Q: The target is the mycobacterial cidal antitoxin MbcA, from Mycobacterium tuberculosis.

Target sequence: MGVNVLASTVSGAIERLGLTYEEVGDIVDASPRSVARWTAGQVVPQRLNKQRLIELAYVADALAEVLPRDQANVWMFSPNRLLEHRKPADLVRDGEYQRVLALIDAMAEGVFV

Starting nanobody, numbered sequentially: DVQLVESGGGLVQPGGSLRLSCAASGFTFSTYGMGWFRQAPGKEREFIGAIDADGDITFYAVSEKGRFTISRDNSKNTLYLQMNSLRPEDTAVYYCAATESDVPLPSRFAYWGQGTLVTVSS

Here is the predicted structure of the unmutated complex.
Amino acid sequence: MGVNVLASTVSGAIERLGLTYEEVGDIVDASPRSVARWTAGQVVPQRLNKQRLIELAYVADALAEVLPRDQANVWMFSPNRLLEHRKPADLVRDGEYQRVLALIDAMAEGVFV
Amino acid sequence: DVQLVESGGGLVQPGGSLRLSCAASGFTFSTYGMGWFRQAPGKEREFIGAIDADGDITFYAVSEKGRFTISRDNSKNTLYLQMNSLRPEDTAVYYCAATESDVPLPSRFAYWGQGTLVTVSS
């Protein structure tokens, strides 16, 4: 049940952000081969990897609503002044996805909030 | 038919606690991702958080610093939201939502309850 849905969710995040398997692996602390196997639905991720993958997928969905794909990729891997000059991708890797989401939400509402 | 019915809302003083429940019927609850949203007066509906089908992974969009906790009991077909340290800005109609996906991303919720009002006021 969850293997195929998780695989499609990971693939969707990769597509929305233009990520390589290496980049996903760096964020979720896994090898590119493990990422490839997860996206193919061949292996169920360990609980910690599953947690990070879902957090990444949510960030990807949220970011795709506010930036085009190429800009979203650059944003994820560029140091951000509002994040103490840390990359959003590094915050997701460190489990701080909520800070990344809060910034994305502010970007989405910045004109009206 | 998929039905979601929220309960547990009401008037509470600032600093108080409430536990919301969402009774689900018309589908196999244990295979659906579940989530909570809220809509404050004059504002757009806001994602609060979600829980995967097994109850293993919870996920929160708003940083409450641990004030809100989502849980589910698959044996009772019920989703819960525990809200602590409530503030006047938490006043809203709270909605239960469901998705056929085990991965409960906010964009995937297709089924909604009618909501339960939470008012936080002294």
């Amino acid at each position: 049940m969850g293997v195929n849905v998780l695989a499609s969710t990971v693939s969707g995040a990769i597509e929305r952000l233009g990520l390589t398997y290496e980049e996903v692996g760096d964020i979720v602390d896994a090898s590119p081969r493990s990422v490839a196997r997860w996206t193919a639905g061949q292996v169920v991720p360990q609980r910690l990897n599953k947690q990070r993958l879902i957090e990444l997928a949510y960030v990807a969905d949220a970011l795709a609503e506010v930036l085009p794909r190429d800009q979203a990729n650059v944003w994820m891997f560029s140091p951000n002044r509002l994040l103490e000059h840390r990359k959003p991708a590094d915050l997701v890797r460190d489990g701080e996805y909520q800070r990344v989401l809060a910034l994305i939400d502010a970007m989405a509402e910045g004109v009206f909030v | 038919d998929v039905q979601l019915v929220e309960s547990g809302g009401g008037l509470v003083q600032p600093g108080g606690s409430l536990r919301l429940s969402c009774a689900a019927s018309g589908f196999t609850f244990s295979t659906y991702g579940m989530g909570w949203f809220r809509q404050a007066p004059g504002k757009e509906r806001e994602f609060i958080g979600a829980i995967d089908a097994d109850g293993d992974i919870t996920f929160y969009a708003v940083s409450e610093k641990g004030r809100f906790t989502i849980s589910r009991d698959n044996s009772k077909n019920t989703l819960y939201l525990q809200m602590n340290s409530l503030r006047p800005e938490d006043t809203a109609v709270y909605y239960c939502a469901a998705t056929e996906s085990d991965v409960p991303l906010p964009s995937r919720f297709a089924y909604w309850g009618q909501g339960t009002l939470v008012t936080v006021s002294s």

A: All structures and binding effects described here come from predictions, not measurements.

Q: Binder Phe59, in CDR2, rests against target Tyr58 and Tyr97. What does F59V do?

A: Predicted binding is improved, and F59V is kept. Val59 retains the Tyr97 contact, and binder Ala61 gains a backbone hydrogen bond to target Gln98. The smaller side chain may let this stretch settle closer to the target.

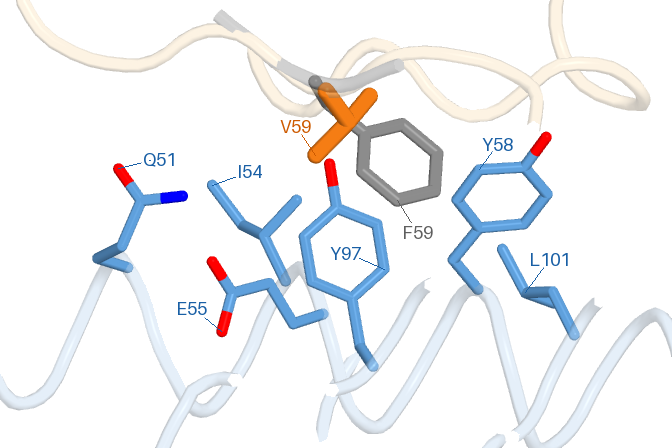
F59V near target Tyr58 and Tyr97, with the old side chain gray, the new one orange and target residues blue. Only one of the repeated predictions is pictured each time, with dashes for its possible hydrogen bonds; only those that persist from model to model count as bonds in the text.

Q: How about T99D in CDR3, where binder Thr99 makes no lasting target contact?

A: The mutant ranks worse than the best design so far and is dropped. Asp99 makes no lasting contact either. Binder Pro104 gains a backbone hydrogen bond to target Tyr58, but binder Tyr60 and Ala61 lose theirs to target Gln98, suggesting an indirect shift in fit.

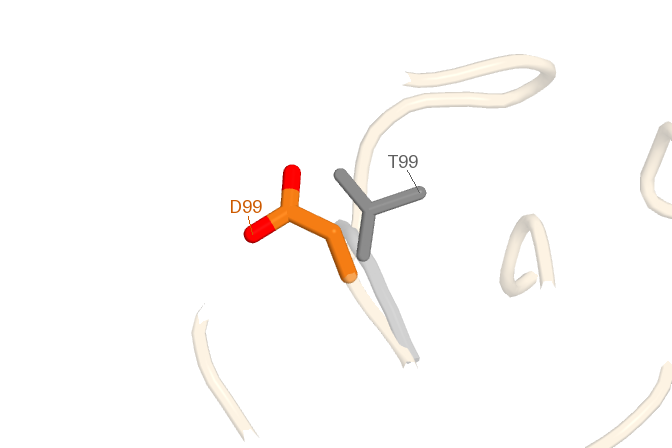
T99D, with no target residue near enough to show.

Q: Binder Asp56, in CDR2, forms a backbone hydrogen bond with target Arg47. What happens with D56S?

A: Predicted binding is essentially unchanged, so Asp56 stays. Serine lies against Arg47 instead, which suggests that a negative charge here is dispensable.

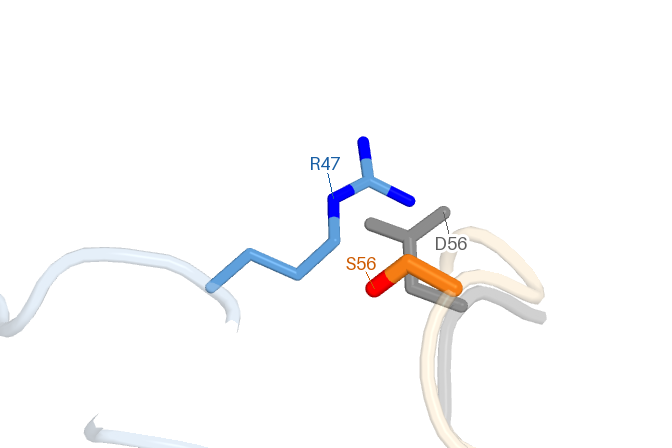
D56S beside target Arg47.

Q: And V59F/V103L/L105S? Binder Val59 touches target Tyr97. In CDR3, Val103 meets target Leu6, Thr9 and Ile54, and Leu105 meets target Ala57 and Tyr58.

A: Predicted binding is greatly reduced. No reliable binding arrangement emerges, so new contacts cannot be described. Serine may remove useful nonpolar packing at 105, but the replacements' effects cannot be separated.

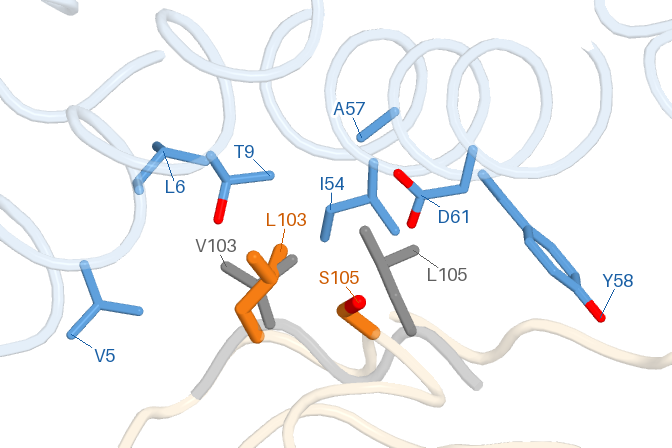
V103L/L105S near target Thr9, Ile54, Ala57 and Tyr58.

Q: D56Y/V59N/D102V changes the partners of target Arg47 and Tyr97, plus binder Asp102, which grazes the target's N-terminal residues and Lys50. How does it fare?

A: It ranks far worse, with no dependable placement on the target. Losing nonpolar contact at 59 or the negative charge near Lys50 could contribute, as could added bulk at 56.

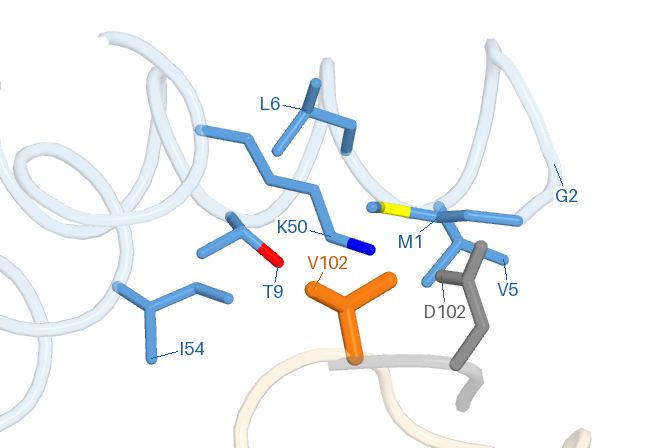
D102V near target Met1, Val5 and Lys50.

Q: What about V59F/E100R/V103F? Binder Val59 contacts target Tyr97, binder Val103 contacts target Leu6, Thr9 and Ile54, and CDR3's Glu100 has no consistent partner.

A: Predicted binding is reduced. Phe59 spreads across target Glu55, Tyr58, Tyr97 and Leu101, Phe103 meets target Val5, Leu6, Lys50 and Ile54, and Arg100 finds no partner. Binder Ala61 loses its hydrogen bond to target Gln98, so the rings may add contacts at the expense of the surrounding fit.

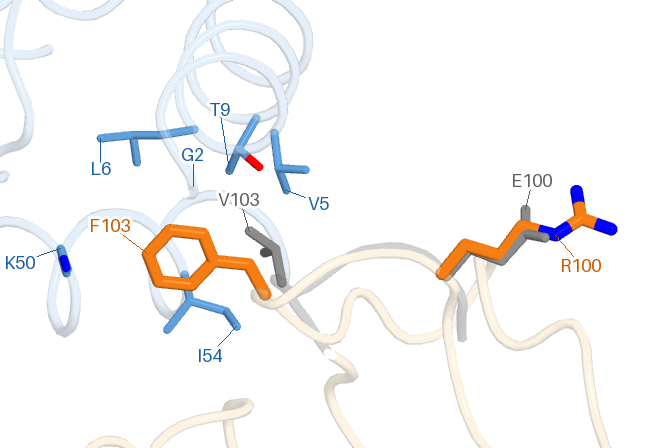
E100R/V103F with target Val5, Leu6, Lys50 and Ile54.

Q: Binder Ile57 sits against target Lys50, Gln51 and Ile54, and binder Val59 against target Tyr97. CDR3's Arg108 hydrogen-bonds to target Thr9, near the like charge of target Arg16. What comes of I57F/V59S/R108W?

A: This mutant ranks much worse and cannot be placed with confidence. Crowding by the rings or lost packing at 59 is plausible, but there are no contacts to settle it.

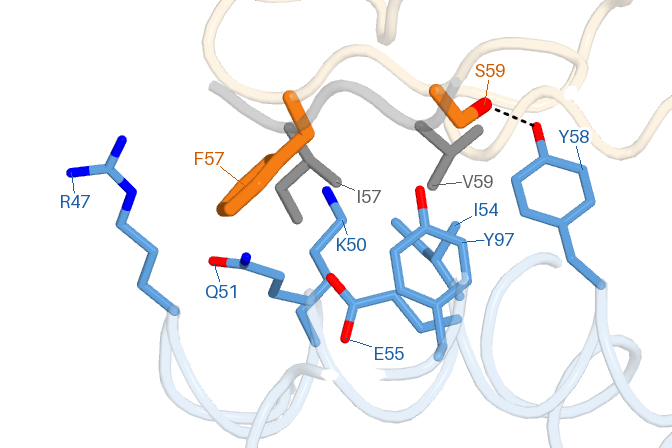
I57F/V59S near target Lys50, Gln51, Ile54 and Tyr97.

Q: In the binder, CDR2's Asp54 has no regular contact, Val59 touches target Tyr97, and CDR3's Ser101 brushes target Val5. How does D54S/V59F/S101D compare?

A: It ranks worse. Ser54 remains unengaged, Asp101 rests on Val5, and Phe59 covers target Tyr58, Tyr97 and Leu101. Binder Phe47 and Ile57 lose contact with target Tyr58 and Ile54, respectively, perhaps because the ring displaces them.

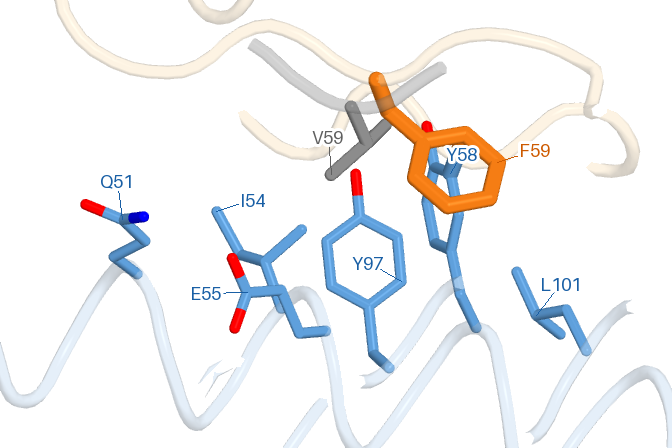
V59F near target Tyr58, Tyr97 and Leu101.

Q: And D54S/V59F/E100K, which changes that same partner of target Tyr97 and two binder residues lacking steady contacts?

A: Predicted binding is reduced, leaving the F59V mutant as the best design so far. Ser54 and Lys100 stay unengaged, Phe59 meets target Ile54 and Tyr58, and binder Val62 loses target Leu101. Phenylalanine is a likely contributor, though it is not isolated here.

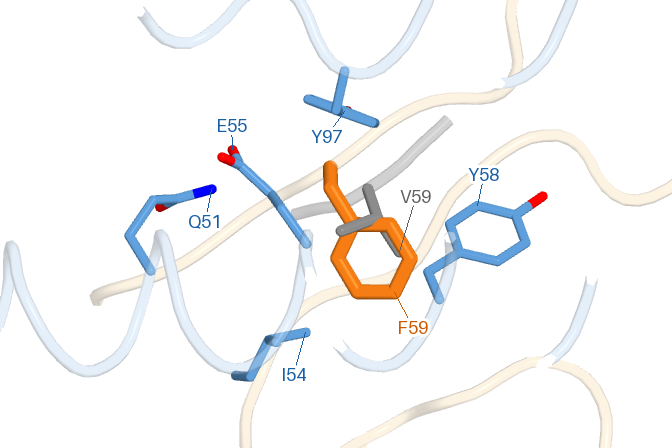
V59F near target Ile54, Tyr58 and Tyr97.

Q: What does V103F do alone, where the binder's valine touches target Leu6, Thr9 and Ile54?

A: The ranking is about the same, and valine stays. Phe103 contacts target Met1 and Ile54. Binder Asp56 gains a salt bridge to target Arg47 while binder Tyr60 loses its hydrogen bond to target Gln98, so gains and losses may cancel.

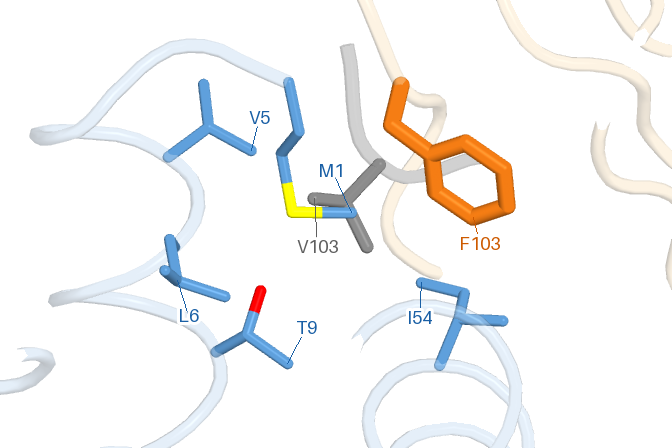
V103F near target Met1, Thr9 and Ile54.

Q: D56G/S101D/L105I alters the binder residues that hydrogen-bond to target Arg47, brush Val5, and lie against Ala57 and Tyr58, respectively. What follows?

A: Predicted binding is improved, and all three replacements are carried forward. Gly56 only skims target Arg47 and Gln51, Asp101 settles against Val5, and Ile105 keeps leucine's partners. Target Ile54 now meets binder Pro104 instead of Val103. Glycine's flexibility or isoleucine's branching may help the loops fit, but no single replacement can be credited.

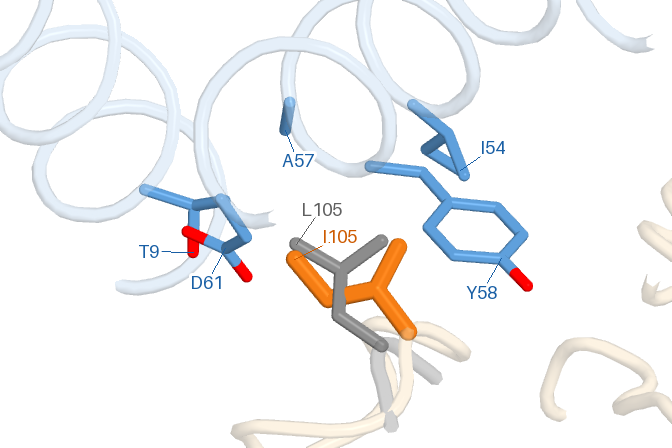
L105I near target Ile54, Ala57 and Tyr58.

Q: Binder Val59 now touches target Tyr58 and Tyr97. What does V59F do by itself?

A: It ranks worse, so valine remains. The ring meets target Ile54 and Tyr58, while binder Tyr60 and Ala61 lose backbone hydrogen bonds to target Tyr97 and Gln98, and binder Val62 loses target Leu101. The losses vary among Phe59 mutants, but all are consistent with a ring too bulky for its neighbors to sit well.

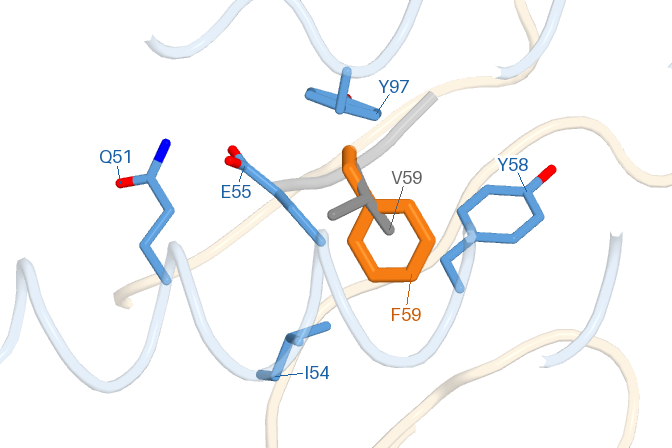
V59F beside target Ile54, Tyr58 and Tyr97.

Q: Binder Asp101 leans on target Val5. What about D101N?

A: Predicted binding is roughly unchanged, and aspartate is retained. Asparagine also touches Val5, suggesting that the charge is unnecessary. Binder Arg108 gains a salt bridge to target Asp61 but approaches target Arg16, possibly offsetting attraction with repulsion.

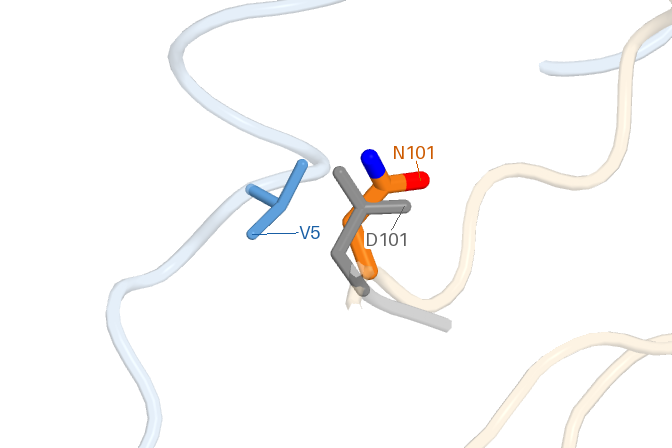
D101N beside target Val5.

Q: Binder Val103 now contacts target Met1, Val5 and Thr9. How does V103T fare?

A: It ranks slightly better and is kept. Thr103 both touches and hydrogen-bonds to Thr9, and binder Asp102 gains contact with Val5. Threonine resembles valine in shape but adds a hydroxyl, which probably suits this polar partner.

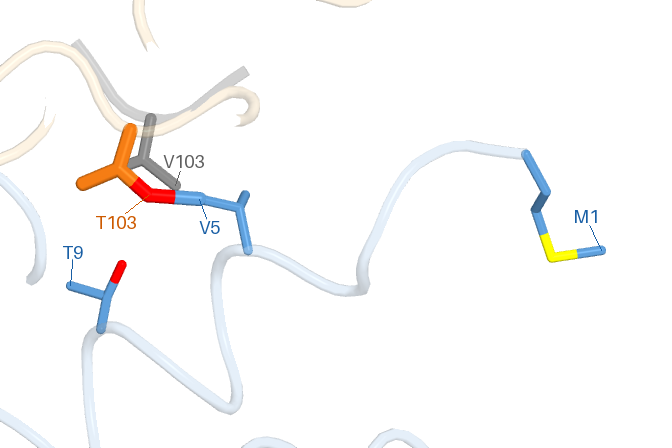
V103T near target Met1, Val5 and Thr9.

Q: Which design is best overall?

A: The D56G/F59V/S101D/V103T/L105I mutant, which ranks far better than the start. Its interface is predicted with moderate confidence.

Final sequence: DVQLVESGGGLVQPGGSLRLSCAASGFTFSTYGMGWFRQAPGKEREFIGAIDADGGITVYAVSEKGRFTISRDNSKNTLYLQMNSLRPEDTAVYYCAATEDDTPIPSRFAYWGQGTLVTVSS

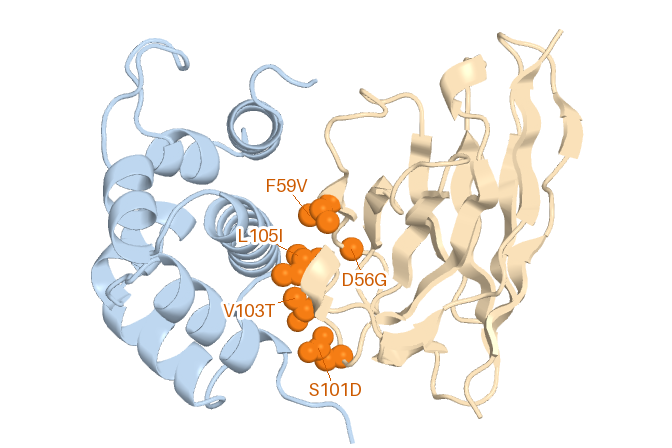
The final complex, with the target pale blue, the binder pale orange and side chains that differ from the start as orange spheres.

Q: What does this target want from a binder?

A: The predictions favor nonpolar packing against its helices. Binder Ile57 and Pro104 meet target Ile54, while binder Phe47, Val59, Ile105 and Pro106 gather around target Tyr58. The clearest preference is for compact valine at 59, beside the framework residues Tyr60, Ala61 and Val62, which engage the target's Tyr97 to Ala102 stretch through backbone hydrogen bonds and packing.

Polar contacts complete the modelled interface. Binder Asp52 and Asp102 form salt bridges with target Lys50, and binder Ser107 hydrogen-bonds to target Asp61, though no mutant tests these alone. Threonine is slightly favored at binder position 103, facing target Thr9, while negative charge appears optional at binder positions 56 and 101.

The predictions argue against phenylalanine at 59 and aspartate at 99. With less certainty about the cause, they also disfavor combinations that put polar side chains at 59 or 105 while adding bulk elsewhere.